User: What surface does this minibinder cover on its target, a TIR domain-containing protein from Myxococcota? Here are the sequences.

Target: MSQSLFVSYVYEDKRFFDEVRAWATRGALGDVTVTGEAADVRQDGAAAIEAHLKPKIQGATAVLVLVGNDTHNHDWVRRELAWATSANKRVLAARLPGTTGALPLGFTHLHLLPFDPSSIRKVLGT

Starting binder: SLEELEKEKEELKEILRKEFQLAEKIEKIDPELGDKVEERAIEIFAIAMEKLQKKIAEEKERRASQ

Predicted complex (target, then binder):
Amino acid sequence: MSQSLFVSYVYEDKRFFDEVRAWATRGALGDVTVTGEAADVRQDGAAAIEAHLKPKIQGATAVLVLVGNDTHNHDWVRRELAWATSANKRVLAARLPGTTGALPLGFTHLHLLPFDPSSIRKVLGT
Amino acid sequence: SLEELEKEKEELKEILRKEFQLAEKIEKIDPELGDKVEERAIEIFAIAMEKLQKKIAEEKERRASQ
Repeated sequence: MSQSLFVSYVYEDKRFFDEVRAWATRGALGDVTVTGEAADVRQDGAAAIEAHLKPKIQGATAVLVLVGNDTHNHDWVRRELAWATSANKRVLAARLPGTTGALPLGFTHLHLLPFDPSSIRKVLGT
Repeated sequence: SLEELEKEKEELKEILRKEFQLAEKIEKIDPELGDKVEERAIEIFAIAMEKLQKKIAEEKERRASQ
């Protein structure tokens, strides 16, 4: 059975999300389907954004947050991580190359994985 | 003890889940109030979990030095 990985990221890091999708497409993550949307680009009201994102996170097997430099958008990333946590989803974090930004408050204990497919696949167990 | 701290962590997660259920019920009556309940729940959870994780880390470090 395929695992579903929801990727949480901010738009400036989209190229790294595209890499994760490419990894999944070529089987580098194992039997994993990758989904995700940039946390900071929707211009709907909060209720509409929640109605759209929450079911996707609740339907995922795990959530991967891409940790870059953009601290201004931590609120929506934090909200997505809280939704994943409340739904008992595994939460993984990866350090994007060349960045020094932090995880949001409440999630700073997460180990920052190297941004490569073998490290992420190992934690996923695929 | 580490076991007690890990149990507290799971209790915080369950509290968050219940607060989200409350927010959903309130949103059907008053969407703005429901969103505020959710935002408050996340903020409180984040603060409490950060402090709890520091205690867990300190306990693990103490045990590793024995």

Model: The binder's two helices lie across a helical face and an adjoining loop. On the target, that surface runs from charged E50 and R79, past A82, W83, T85 and S86, to the loop spanning L105 to H109. All structures and binding changes here come from a computational model, and none is an experimental observation.

User: What does the binder mutation A46V, in helix 2, do?

Model: It scores about level with the starting design, which remains the incumbent. Alanine touches the target's L105, and the branched valine reaches R78 as well, but the extra contact brings no predicted benefit.

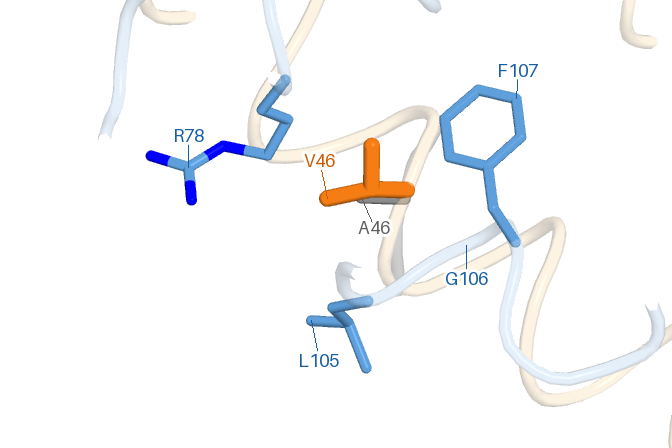
Binder mutation A46V near target R78 and L105, with the old side chain gray, the new one orange and target residues blue. Here and below, any dashes link polar atoms that lie close in one sampled model; some don't hold up in repeat predictions, and the text doesn't count them.

User: How about L16F in helix 1 with M49H in helix 2?

Model: That candidate scores far below the incumbent. Binder L16 normally rests against the target's A82 and S86, and M49 against G106. The model cannot place the mutant reliably, so its new contacts are unknown. Phenylalanine may crowd its site, or the more polar histidine may suit the loop poorly.

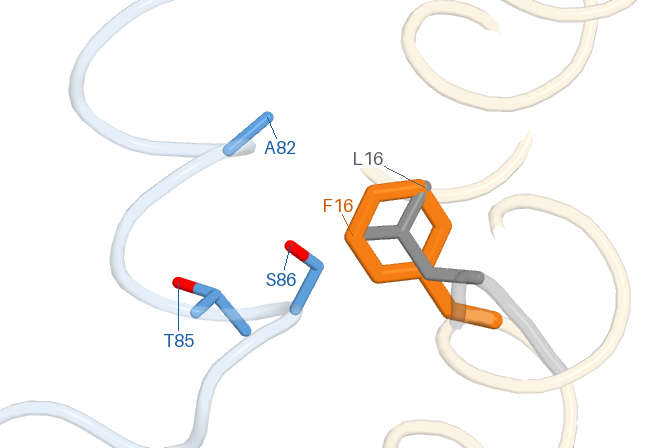
Binder mutation L16F beside target A82, T85 and S86.

User: And L16F with E39Q in helix 2?

Model: This also comes out far behind in the prediction, with no dependable binding mode. E39Q removes the charge that pairs with the target's R79. The shared L16F suggests that a ring is too bulky against A82 and S86, though it is never tested alone.

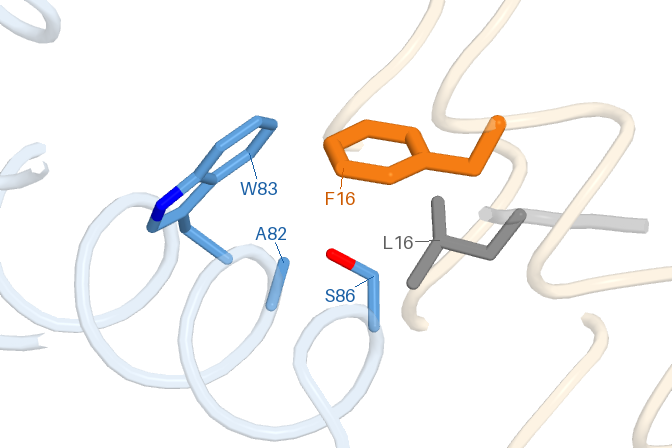
Binder mutation L16F beside target A82, W83 and S86.

User: What happens with D35E and E38Q, both in helix 2?

Model: The score is essentially unchanged, so neither is kept. Binder D35 and E38 both start near the target's negative E50. The longer E35 retains the salt bridge to R79 without that close approach, while neutral Q38 hydrogen-bonds to target E50 as well as W83. The contacts look more favorable and do not explain the tie.

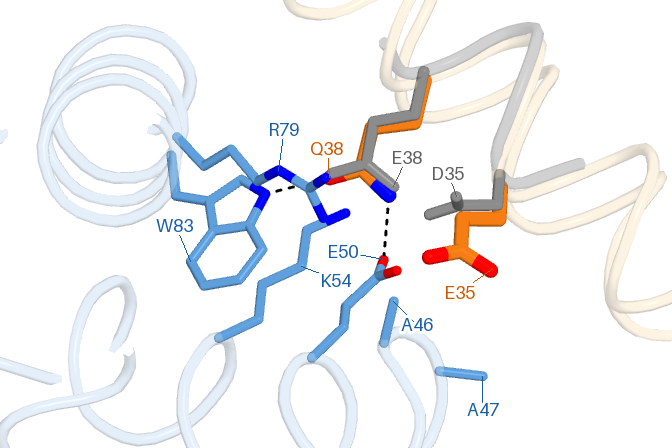
Binder mutations D35E and E38Q near target E50, R79 and W83.

User: What about E27D in helix 1 with F45Q in helix 2?

Model: The pair scores far below the incumbent. Binder E27 sits near the target's E50, and aspartate keeps that like charge. F45 lies against target T85, and glutamine replaces its ring with a polar amide. Lost nonpolar packing is a plausible cause, but the mutant's placement is uncertain and the two changes cannot be separated.

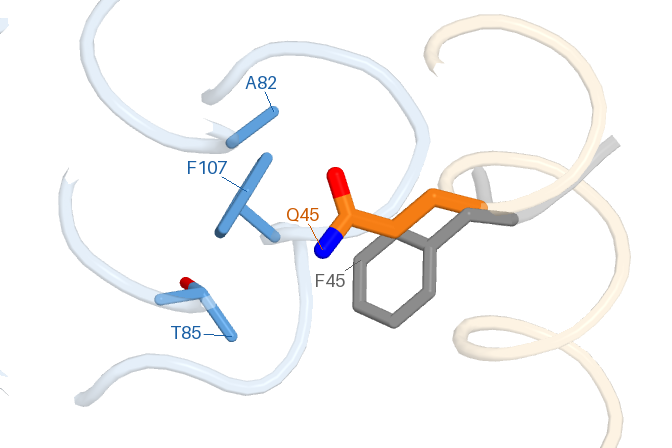
Binder mutation F45Q near target A82, T85 and F107.

User: How do A46L and A57R fare in helix 2?

Model: They come out ahead in the prediction, and this candidate becomes the incumbent. Leucine extends position 46 from the target's L105 to R78, and R57 grazes target H109, where alanine had no steady contact. Meanwhile binder F20 loses touch with A82, and I42 with R78. Leucine may fill the space better, but valine reached the same partners without a gain, so arginine could also be responsible.

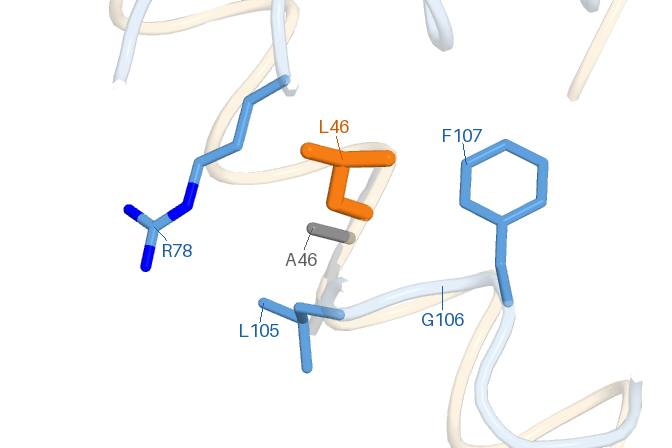
Binder mutation A46L near target R78 and L105.

User: What do I42V and E50R do to helix 2?

Model: Together they score far below the new incumbent, and the model finds no convincing arrangement. Binder I42 nestles against the target's R79 and A82, and valine is shorter. Binder E50 accepts hydrogen bonds from the target loop at T108 and the G106 backbone. Arginine's side chain is a donor and probably cannot replace it, though either mutation could contribute.

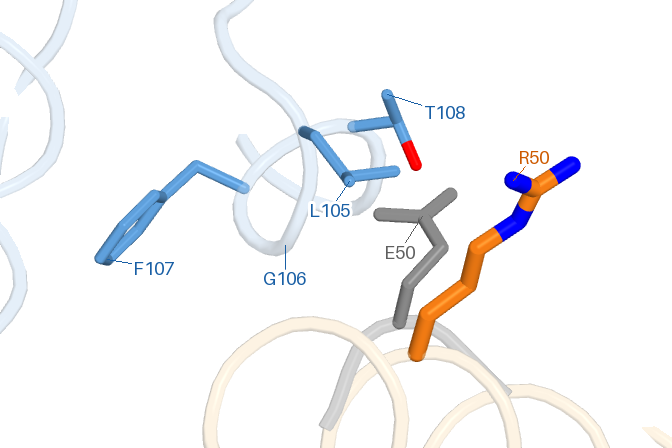
Binder mutation E50R beside target L105, G106, F107 and T108.

User: And F45G by itself?

Model: It falls far behind in the prediction, without a trustworthy pose. Glycine removes the ring that covers the target's T85 and also tends to loosen helices. Together with the F45Q candidate, this suggests that position 45 needs a substantial nonpolar side chain.

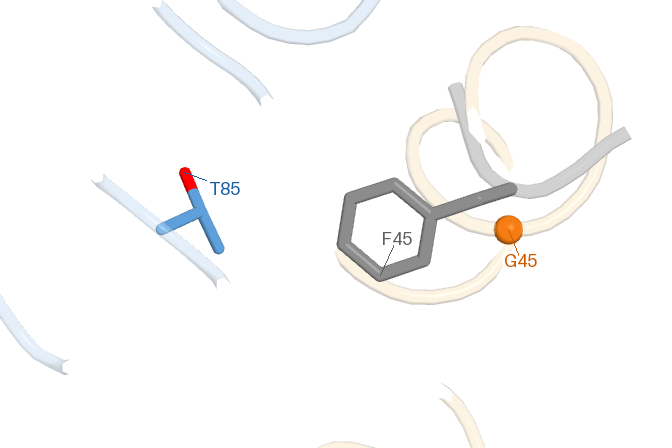
Binder mutation F45G beside target T85.

User: What about Q53H, toward the end of helix 2?

Model: It roughly ties with the incumbent and is not adopted. Glutamine leans on the target's H109. Histidine keeps that contact and adds hydrogen bonds to H109 and the G106 backbone. Those bonds may only repay the cost of taking polar groups out of water.

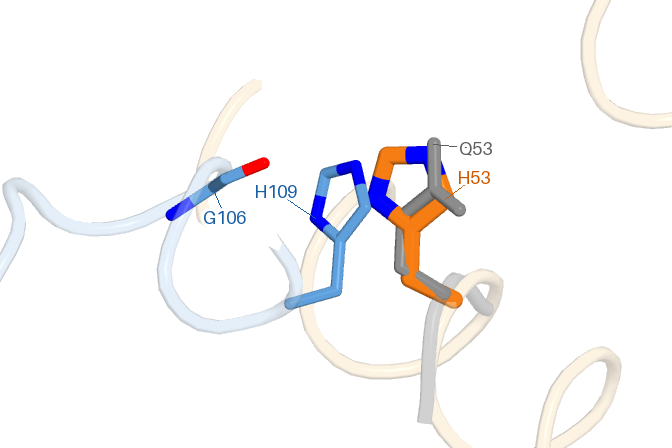
Binder mutation Q53H near target G106 and H109.

User: How does E24D in helix 1 do with Q53A?

Model: This candidate scores below the incumbent. Binder E24 has no steady target contact, whereas D24 sits near the target's negative E50. Alanine at 53 still touches target H109, but offers less surface. Repulsion, thinner packing or both could account for the drop.

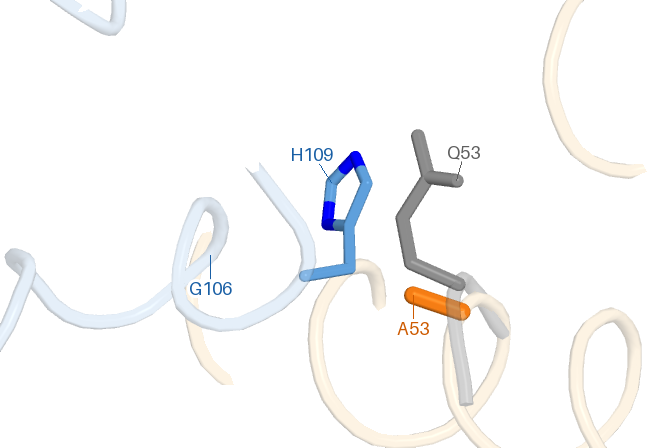
Binder mutation Q53A near target G106 and H109.

User: What if the charge in helix 2 is reversed with D35K?

Model: That comes out behind in the prediction. Aspartate pairs with the target's R79 while sitting near its E50, and lysine pairs with E50 instead. Binder E38 also loses its hydrogen bond to target W83. Since glutamate was tolerated at 35, the R79 pairing appears more valuable than its replacement.

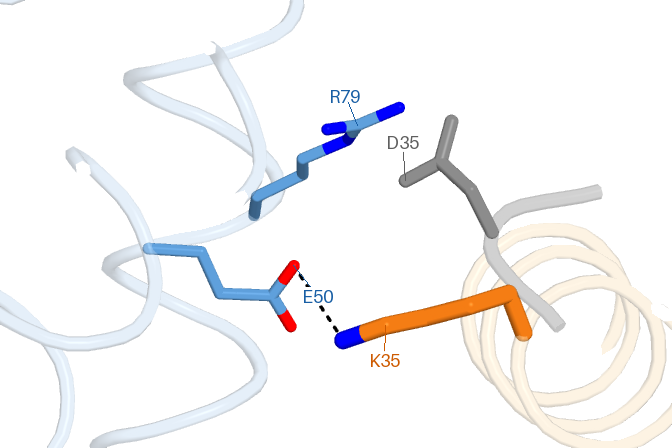
Binder mutation D35K near target E50 and R79.

User: What about R17L in helix 1 with I42D in helix 2?

Model: The candidate scores far below the incumbent and has no well-defined position on the target. Leucine cannot make binder R17's hydrogen bond to the backbone of target S86. Aspartate puts a charge where I42 packs against R79 and A82, likely a costly place to shed water. Either could be damaging.

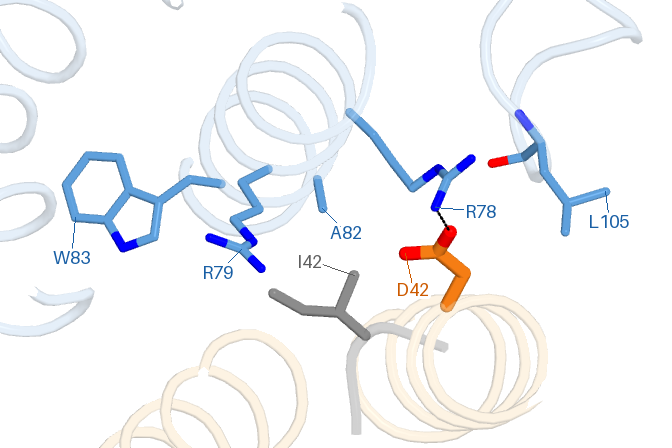
Binder mutation I42D near target R78, R79, A82 and W83.

User: And M49Y in helix 2?

Model: It scores above the incumbent and takes its place, carrying L46 and R57 along. Methionine only brushes the target's G106, whereas tyrosine contacts both G106 and T85. Binder Q53 also gains a hydrogen bond to H109. The broad ring plausibly bridges the target's helix and loop. Histidine's smaller ring was tried only with L16F, so it offers no clean comparison.

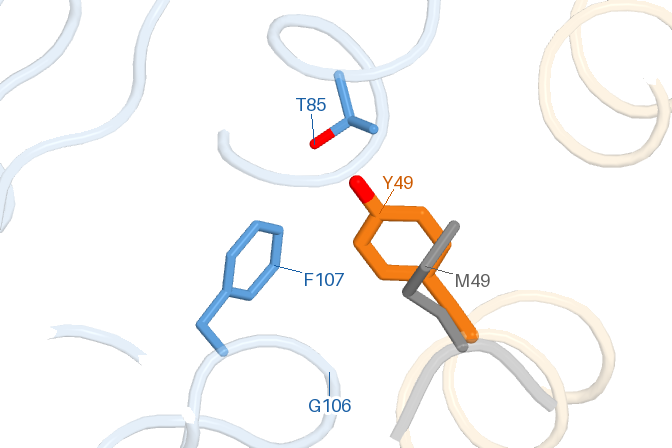
Binder mutation M49Y near target T85, G106 and F107.

User: What do E27K in helix 1 and Q53M in helix 2 do?

Model: They come out ahead in the prediction, and both join the incumbent. K27 turns a like-charge encounter with the target's E50 into a salt bridge. M53 gives up glutamine's hydrogen bond to target H109 but keeps the packing, and binder R17 gains a hydrogen bond to N88. Charge pairing and nonpolar contact are both plausible benefits, with neither isolated.

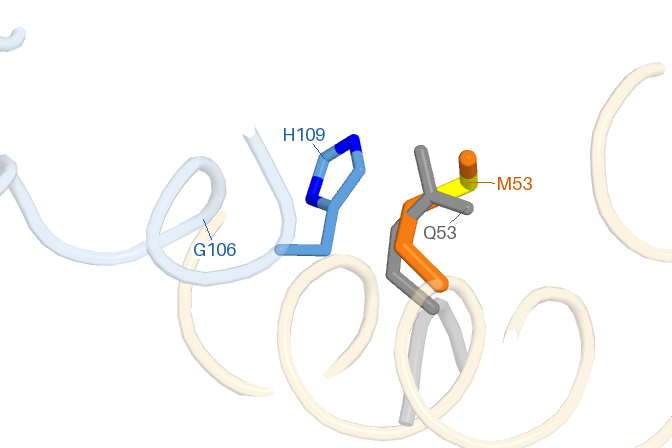
Binder mutation Q53M near target G106 and H109.

User: How about E38Y with I42D?

Model: They score far below the incumbent, leaving the binding geometry unresolved. Tyrosine adds bulk where binder E38 hydrogen-bonds to the target's W83, and aspartate again replaces the nonpolar contact with R79 and A82. I42D is common to two large drops, which makes it a suspect without clearing its partners.

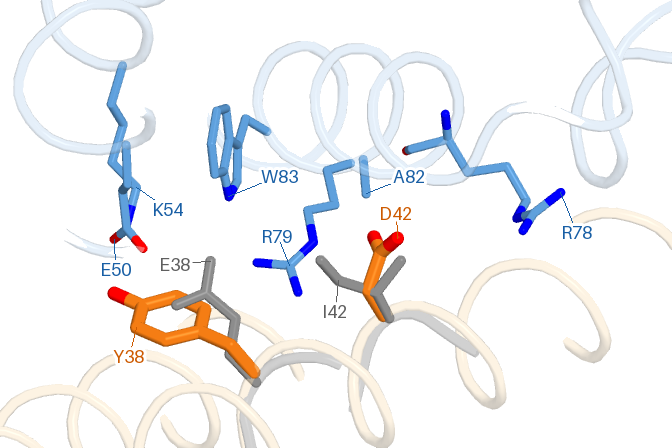
Binder mutations E38Y and I42D near target R79, A82 and W83, with the variant laid onto the earlier design's pose.

User: What does E50Q do on the binder?

Model: It scores about the same as the incumbent, so glutamate stays. Glutamate hydrogen-bonds to the target backbone at G106, F107 and T108, and to the T108 side chain. Glutamine keeps the G106 and T108 side-chain bonds and the same packing. This suggests that shape and hydrogen bonding matter more here than charge.

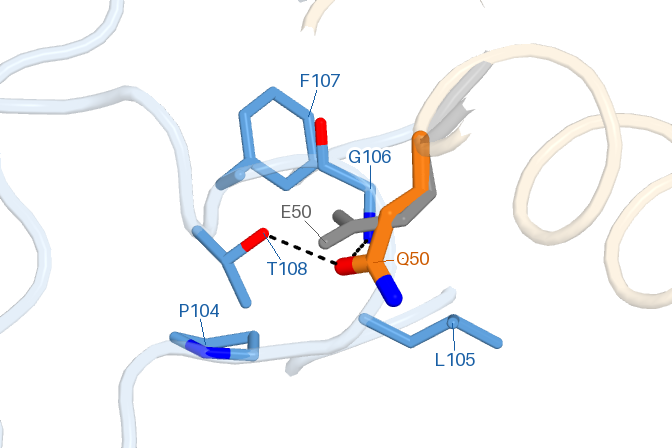
Binder mutation E50Q beside target L105, G106, F107 and T108.

User: And binder E50I with M53T?

Model: That pair comes out far behind in the prediction, and the model cannot settle on a complex. Isoleucine's side chain cannot hydrogen-bond to the target's G106 to T108 stretch, and threonine has less reach toward H109. Lost loop bonds would fit the glutamine and arginine results, though M53T may share the blame.

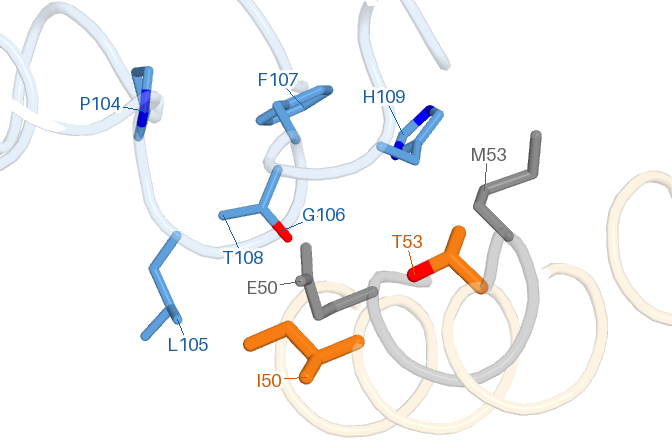
Binder mutations E50I and M53T along the target loop from P104 to H109.

User: Which design is best overall?

Model: The one carrying E27K, A46L, M49Y, Q53M and A57R. It scores far above the start, and its predicted interface is confident.

Final binder: SLEELEKEKEELKEILRKEFQLAEKIKKIDPELGDKVEERAIEIFLIAYEKLMKKIREEKERRASQ

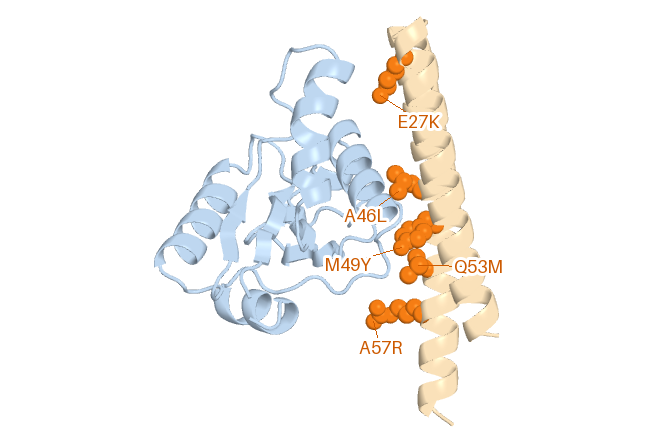
The final complex, with the target pale blue, the binder pale orange and side chains that differ from the start as orange spheres.

User: So what does this target want from a binder?

Model: The predictions favor a nonpolar center: binder L16 and I42 against the target's A82, F45 over T85, and L46 against R78 and L105. A tyrosine at 49 spans target T85 and G106. F45 and Y49 have the most direct support, since single mutations test them.

Around that center, they favor glutamate or glutamine at binder position 50 to bond with the target loop, and acidic residues at 35 and 39 facing R79. The best design also sets K27 against target E50, R17 against S86 and N88, and M53 and R57 beside H109, although these are only tested in combinations.

The predictions argue against stripping the ring from 45 or putting lysine at 35. With less certainty, they disfavor phenylalanine at 16, aspartate at 42, and arginine or isoleucine at 50. Additional hydrogen bonds alone do not reliably improve predicted binding.